How does a binder grip a surface where greasy side chains lie right beside charged ones? The target, a DsrE/DsrF-like family protein, offers a largely helical site in which leucines and a methionine mingle with lysines, an arginine and aspartates. A partner has to cover the hydrophobic parts without stranding a charge or setting it against one of the same sign.

The target sequence is: MVDNYRTDELVVVWTSADREVALKMVFMYTLNSRLKGWWDNVTLIIWGPSAKLLPEDAELREQISKMKDAGVKLIACKACADMYGVSSDLEKLGVEVIYVGTMFTNYLKENYKVITI

The starting binder is a nanobody (VHH): EVQLVESGGGVVQPGGSLRLSCAASGFTISRYAMYWYRQAAGIERELIASINPRGRTKYVDSVKGRFTISRDNSENTMYLQMNSLRAEDTGLYYCAKFVGDDGEDSDNVLNVRIVWGQGTLVTVSS

Modelled complex:
Amino acid sequence: MVDNYRTDELVVVWTSADREVALKMVFMYTLNSRLKGWWDNVTLIIWGPSAKLLPEDAELREQISKMKDAGVKLIACKACADMYGVSSDLEKLGVEVIYVGTMFTNYLKENYKVITI
Amino acid sequence: EVQLVESGGGVVQPGGSLRLSCAASGFTISRYAMYWYRQAAGIERELIASINPRGRTKYVDSVKGRFTISRDNSENTMYLQMNSLRAEDTGLYYCAKFVGDDGEDSDNVLNVRIVWGQGTLVTVSS
């Protein structure tokens, strides 16, 4: 039985290596979604070049810490993180580093609201 | 000025119950997400529960089914009902809100910070 509560879950896939895109769109929307109650559950998936950018930038790390504190679920693609050599750095930030392909496919097939930047 | 004051902590035996209060001033609690955190000795604060403006609640697995957030909007107060308490629930409990410098309607999150109360101590011991 699916009701309108499933439509209150947001999945944000952050791929861009542009730090201004991270700060001015991805993080702004993701954090506000939790703080202002726009979405009941918010998941941020760090996939691709964003996984390399994040541990290199202190301001981005600070914003990720705020998202963790606000209850955003933080996940990174393990394959990407291993290729960049950043899996441990991401785990220290509180990001769960796992293989995301099956999980992402399930989000799409189960009609979750998913945006990719 | 946003202020939060926690109360209701105490000593309780395993299996017991406590109700914590978070009295808020400087904002209307029903308009924003509110949070409960706890901190055991030697450990960083951990988020344990939240309630959003629509009244939807979230809990970490370790407290789900035992803890319940509620609000009394006429008293501008949030509560945490803690049942079936365990030794591992011992710690300092904080309520929290995120506060921005650009006003509460601003989408600018870059300078948003957490405001905490002073905490209330819960001790679960036999």

All structures and outcomes here come from computed predictions of the interface, not from measurements. Numbering runs sequentially along each chain instead of following an antibody scheme. Substitutions are always in the binder, whose binding loops are CDR1, CDR2 and CDR3, and target residues are marked as such. Each round is compared with the parent, the best design up to that point.

What happens with F98I, in CDR3?

It is predicted to be severely damaging. F98 lies against target L35, D69 and A70, whereas the isoleucine variant cannot be placed on the target with confidence. A smaller, branched side chain may fail to fill the space of the ring, though there are no reliable new contacts to check. The starting design remains the parent.

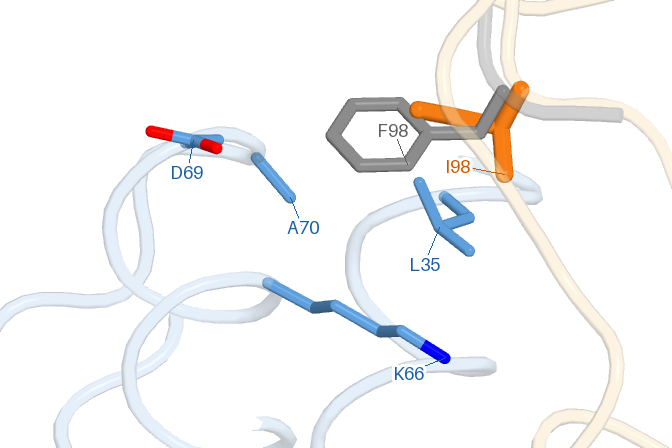
F98I beside target L35, K66, D69 and A70, with the old side chain gray, the new one orange and target residues blue. Only one of the repeated predictions is pictured each time, with dashes for its possible hydrogen bonds; only those that persist from model to model count as bonds in the text.

What do G100L and V109T, both in CDR3, do together?

They are predicted to strengthen binding, and both are carried forward. G100 has no steady contact, while leucine grazes target N32, L35 and K36. At 109, threonine keeps valine's contact with target L31 but gives up target M28 and a backbone hydrogen bond to target K66. Nearby, V112 gains packing against target K66 and L110 loses it against target Q63. This round cannot apportion the credit.

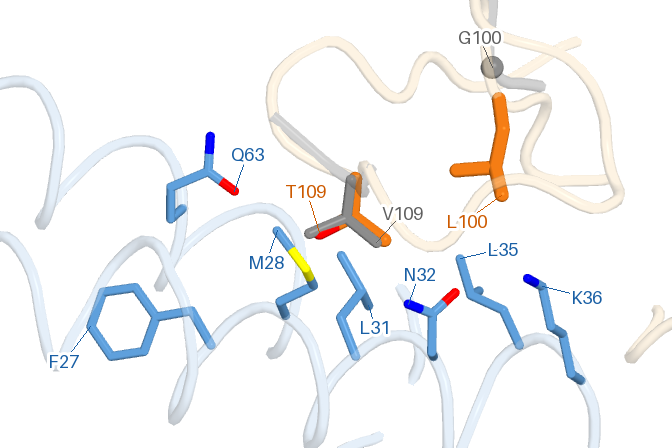
G100L and V109T near target M28, L31, N32, L35 and K36.

How does the design respond to E104L in CDR3?

Predicted binding weakens sharply, and the parent stays. E104 makes a backbone hydrogen bond to target K36; leucine has no lasting contact, and L110 also loses its backbone bond to target K66. Since both losses involve the binder's backbone, the glutamate may help the loop hold its shape.

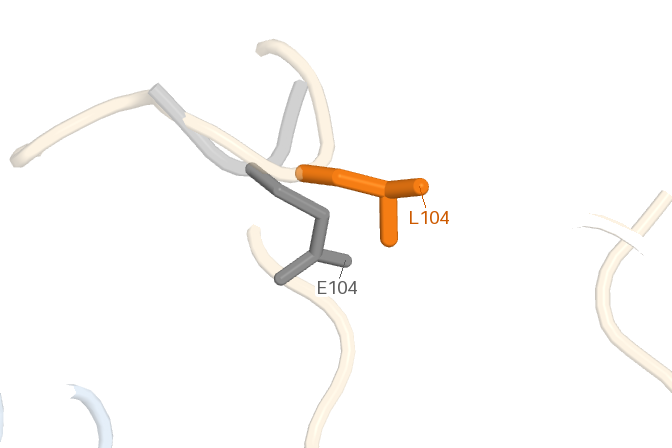
E104L, with no target residue close enough to be drawn.

What about K58N in CDR2, paired with T109V?

The pair is predicted to be tolerated, with no real change, and is not kept. K58 puts a positive charge near target R34; asparagine removes it and hydrogen-bonds to target N41. Valine extends the packing at 109 from target L31 to target M28 and N32 as well. Against these gains, A33 in CDR1 loses its backbone bond to target L35.

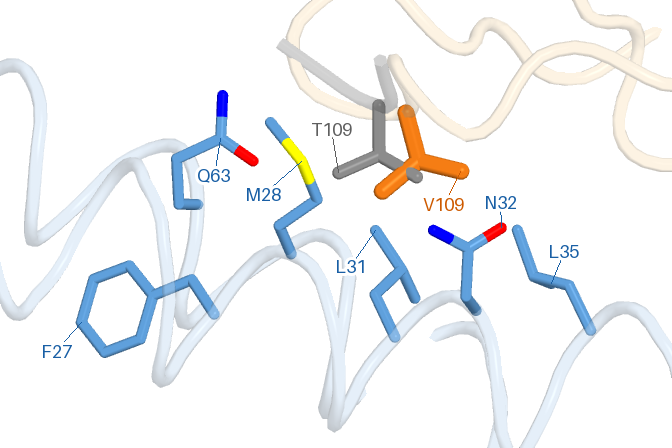
T109V among target F27, M28, L31, N32 and L35.

And if K58T accompanies T109V?

Predicted binding is about the same, so the parent stands. T58 replaces the like-charge pairing with a hydrogen bond to target R34, and V109 again reaches target M28, L31 and N32. However, A33 loses its backbone bond to target L35 and P53 leaves target G37. Gains and losses may cancel.

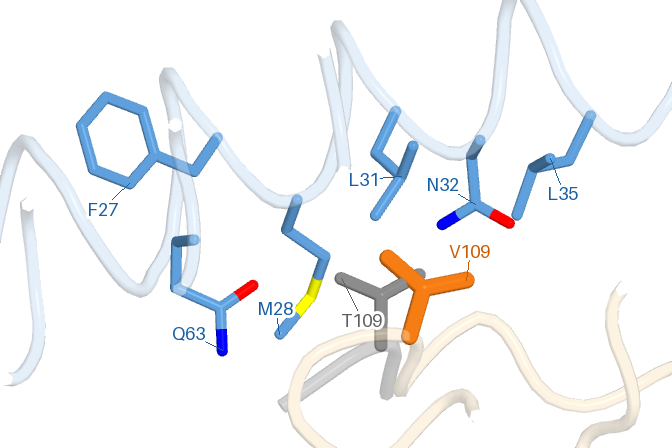
T109V with target M28, L31, N32 and Q63.

What comes of combining K58D with V112A in CDR3?

This is predicted to be advantageous and becomes the parent. Aspartate turns the repulsion from target R34 into a salt bridge. A112 gives up valine's packing against target K66 but retains the backbone hydrogen bond to it. R56 also gains a salt bridge to target D8, and L110 regains packing against target Q63. Charge reversal is a plausible cause, although it is not tested alone.

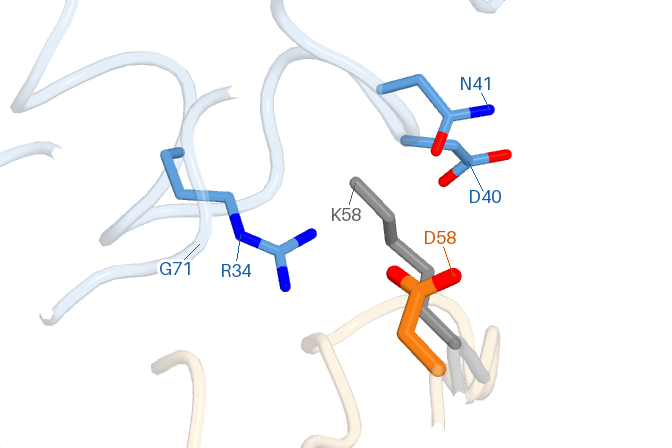
K58D beside target R34, D40, N41 and G71.

How do Y32V in CDR1 and N108M in CDR3 fare?

They are expected to hurt badly and are dropped. Methionine spreads from asparagine's contact, target M28, onto target Y29, N32 and W38. But valine loses tyrosine's light touch on target L35, and neighbouring A33 loses both its packing and its backbone bond there. The extra CDR3 contact may not make up for a loosened CDR1.

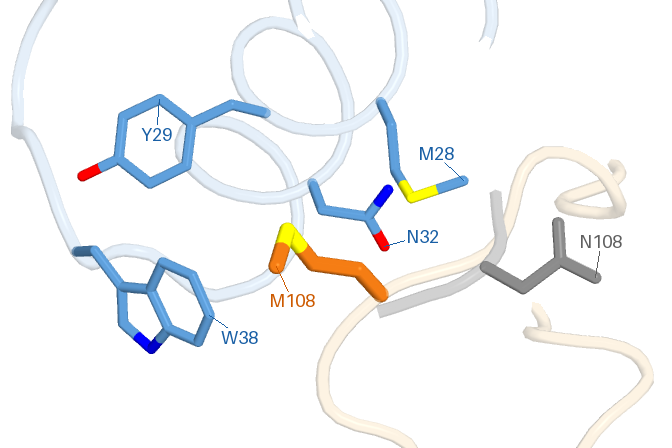
N108M with target M28, Y29, N32 and W38.

What follows when D105N and D107N remove two negative charges from CDR3?

The pair is predicted to weaken binding, so the aspartates stay. Position 105 only skims target K36 either way. N107 keeps the backbone bond to target N32 and adds a hydrogen bond to target K36. The losses lie elsewhere: R56's salt bridges to target D8 and D40, and E104's backbone bond to target K36. An acidic loop may suit that lysine better than a more neutral one.

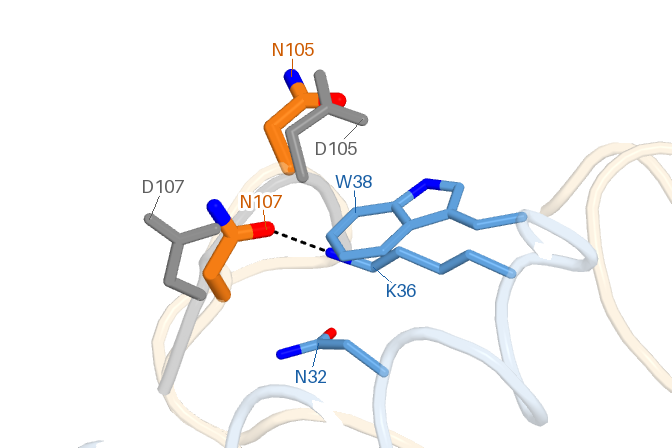
D105N and D107N near target N32, K36 and W38.

What does T109V do on its own?

It is predicted to be damaging, and threonine is retained. Valine adds target M28 to threonine's contacts with target L31 and N32. Yet E104 and S106 lose their backbone bonds to target K36 and N32, respectively, and R56 loses its bridge to target D8. Threonine's hydroxyl may support the loop's arrangement. In the earlier tolerated pairs, removing K58 might have offset this cost.

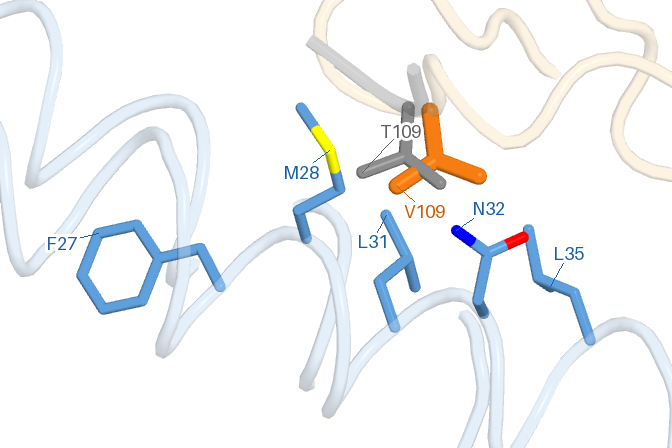
T109V next to target F27, M28, L31, N32 and L35.

Where do Y35L in CDR1 and N52E in CDR2 lead?

They lead to much weaker predicted binding, and neither is kept. Y35 rests on target A70 and hydrogen-bonds to its backbone, while leucine merely brushes target D69. N52 hydrogen-bonds to target D40, but glutamate confronts it with another negative charge, and R56 loses its bridges to target D8 and D40. Repulsion is a likely contributor, though the substitutions are not separated.

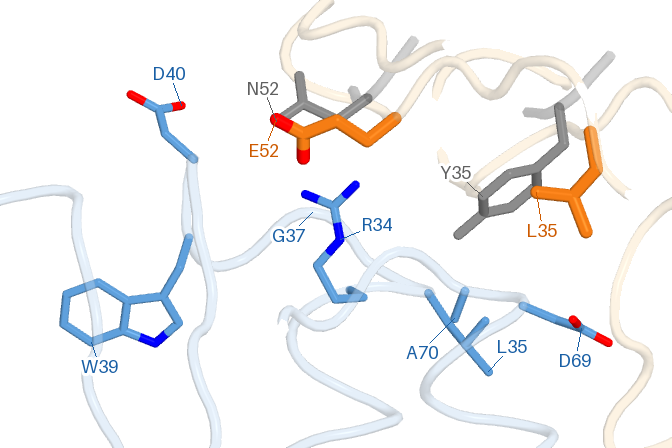
Y35L and N52E with target R34, D40, D69 and A70.

What is the effect of N52G with R54K, both in CDR2?

Together they are expected to hurt, leaving the parent in place. Glycine has no side chain to repeat N52's hydrogen bond to target D40. R54 bridges target D8 and D40, whereas lysine bridges only the former and simply rests against the latter. R56 loses its bridges to both, suggesting that these CDR2 residues work as a network.

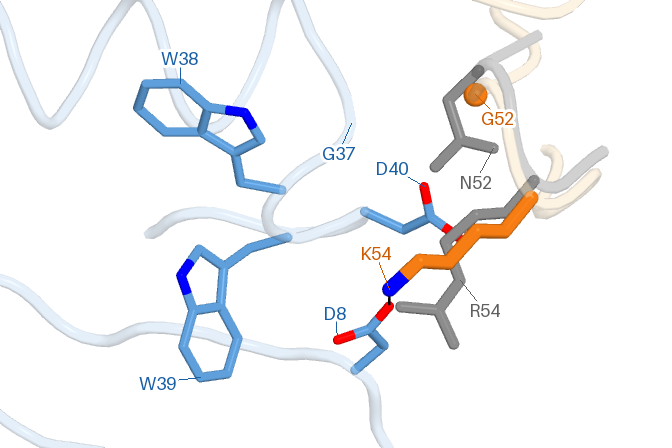
N52G and R54K near target D8, G37 and D40.

What if Y35S is made alone?

It is predicted to strengthen binding and joins the parent. Serine gives up tyrosine's hydrogen bond and packing at target A70 and only grazes target R34. Meanwhile Y32 settles against target K36, A33 shifts its packing from target L35 to target R34, and framework residue E44 bridges to target K68. P53 leaves target K36, and R54 loses its bridge to target D8. The smaller side chain may let the binder reseat itself, since serine's own contact explains little.

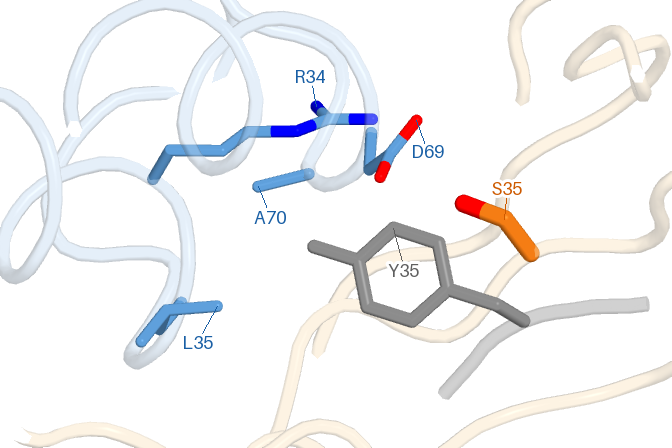
Y35S beside target R34, L35, D69 and A70.

How does this parent take Y32E together with R54K?

The combination is predicted to be very damaging and is discarded. Glutamate loses tyrosine's packing against target K36 and finds no steady partner, despite its complementary charge. Lysine trades arginine's bridge to target D40 and hydrogen bond to the target G37 backbone for faint contacts. A33 loses its hold on target R34 and L35, although D58 recovers a bridge to target R34 that the parent lacks.

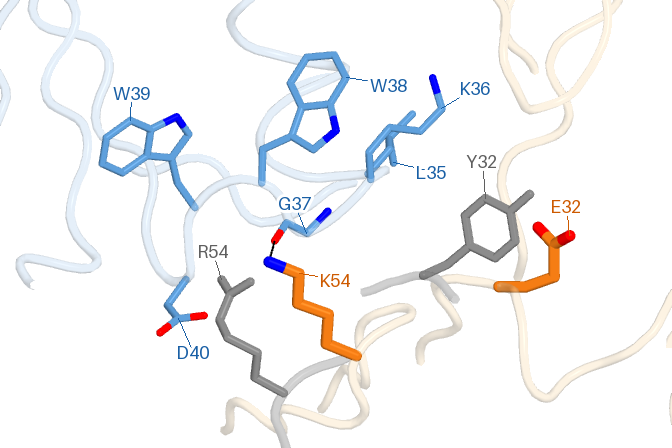
Y32E and R54K with target K36, G37, W38 and D40.

What results from P53G in CDR2 plus T109V?

Predicted binding falls steeply, and the parent is unchanged. Proline sits against target G37, while glycine makes no stable contact. Valine again adds target M28, but Y32, A33 and E44 lose the contacts they gained with Y35S. Glycine's flexibility may unsettle CDR2, though valine, unfavourable alone in an earlier parent, may share the blame.

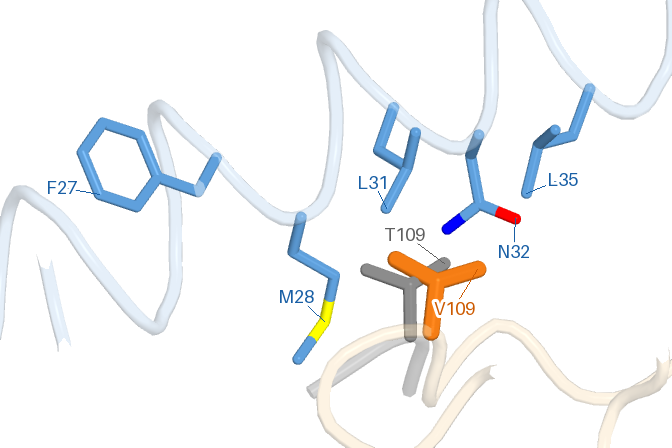
T109V alongside target M28, L31 and N32.

What does Y32Q do by itself?

It is expected to hurt greatly, so tyrosine stays. Glutamine does not reproduce the ring's packing against target K36. A33 loses its backbone bond to target L35 and E44 its bridge to target K68, despite some new packing in CDR1 and CDR2. That backbone bond also disappears in the valine and glutamate variants at 32, so the ring probably helps position CDR1.

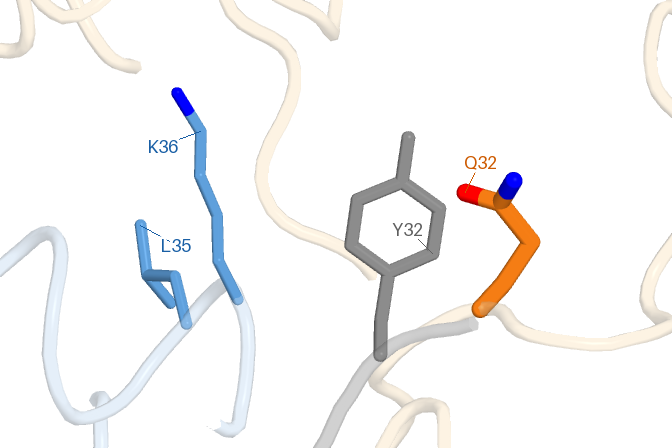
Y32Q beside target L35 and K36.

How do the CDR3 neighbours N108D and T109V behave?

They are predicted to weaken binding and are not carried forward. N108 leans on target M28, but aspartate has no steady contact, perhaps because a charge is costly beside methionine. V109 does reach target M28. As with T109V alone, however, E104 and S106 lose their backbone bonds to target K36 and N32, so aspartate's share is uncertain.

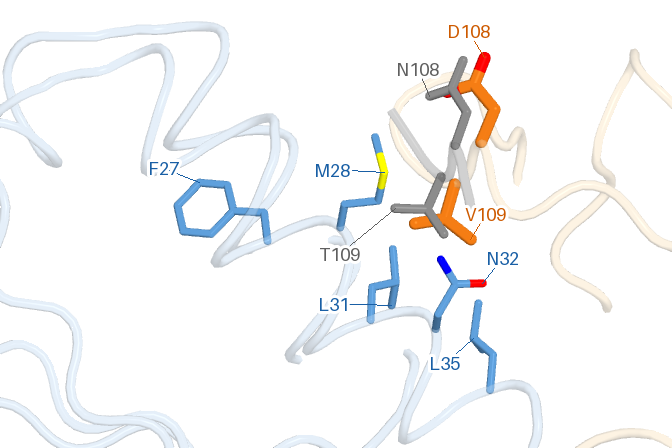
N108D and T109V near target F27, M28, L31 and N32.

What about R31W in CDR1 with T109K?

A large loss of binding is predicted, and the parent stays. R31 just reaches target K36, and T109 nestles against target L31 and N32, but the variant has no dependable bound structure. A long, charged lysine may fit poorly in threonine's place, although the bulky tryptophan cannot be ruled out.

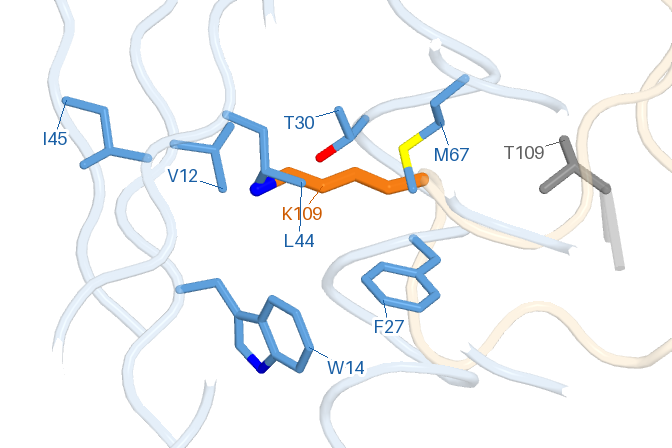
T109K, with the variant laid onto the parent's pose, near target V12, W14, F27, T30, L44, I45 and M67.

What happens when CDR3 carries F98W and L110H?

The pair is predicted to be highly damaging and is set aside. Tryptophan keeps phenylalanine's contacts with target L35, K66, D69 and A70. Histidine preserves the backbone bonds at 110 but abandons leucine's packing against target L23, K24, M28 and Q63, turning to hydrogen-bond with target E59. Lost hydrophobic packing is the likelier cause, though I114 also leaves target D69 and the larger ring at 98 may contribute.

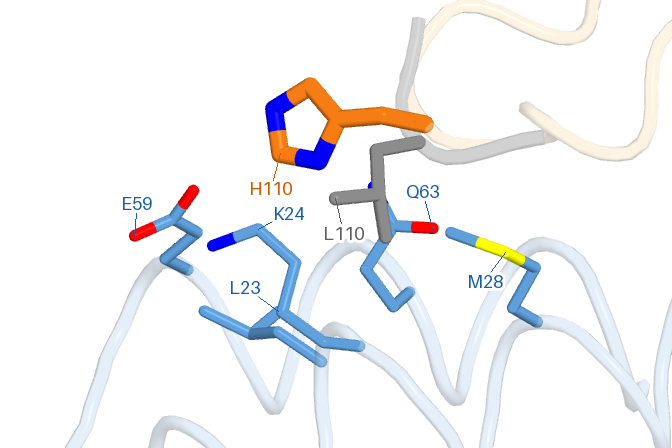
L110H with target L23, K24, M28, E59 and Q63.

Which design comes out best overall?

It carries Y35S, K58D, G100L, V109T and V112A, and is predicted to bind far better than the start, with a confidently modelled interface.

Its sequence is: EVQLVESGGGVVQPGGSLRLSCAASGFTISRYAMSWYRQAAGIERELIASINPRGRTDYVDSVKGRFTISRDNSENTMYLQMNSLRAEDTGLYYCAKFVLDDGEDSDNTLNARIVWGQGTLVTVSS

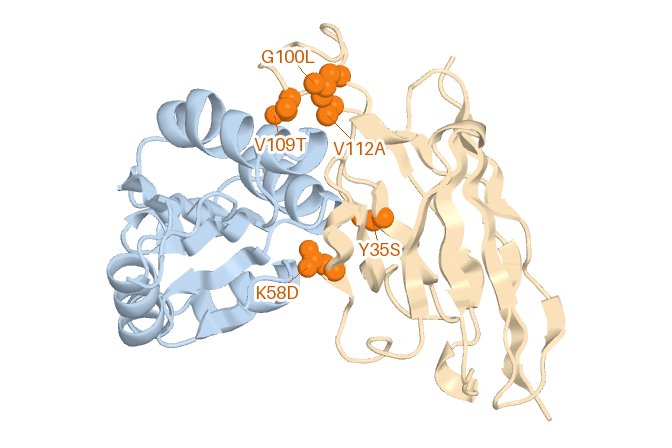
The whole final complex, with the target pale blue, the binder pale orange and side chains that differ from the start as orange spheres.

What, then, does this target want from a binder?

Along the helices, the predictions favor hydrophobic CDR3 anchors: phenylalanine at 98 over target L35, K66, D69 and A70, and leucine at 110 against target L23 and M28. Threonine is preferred to valine at 109, even though valine touches more of the target. Backbone hydrogen bonds from E104, S106, L110 and A112 fasten the loop, so its shape appears to matter alongside its side chains.

Around the target's loop, they favor tyrosine at 32 against target K36, the A33 backbone paired with target L35, and proline at 53 against target G37. Target D40 is best met by a neutral hydrogen-bond donor at 52 and arginines at 54 and 56. A small serine is preferred to tyrosine at 35. Aspartate at 58 plausibly suits target R34 better than lysine does, although that salt bridge is absent from the final model.

The predictions argue against replacing the ring at 32, putting isoleucine at 98 or putting leucine at 104. With less certainty, because the substitutions come in pairs, they also disfavor an acid facing target D40, lysine in place of R54, neutralizing D105 and D107, a charge at 108 or 109, and histidine at 110.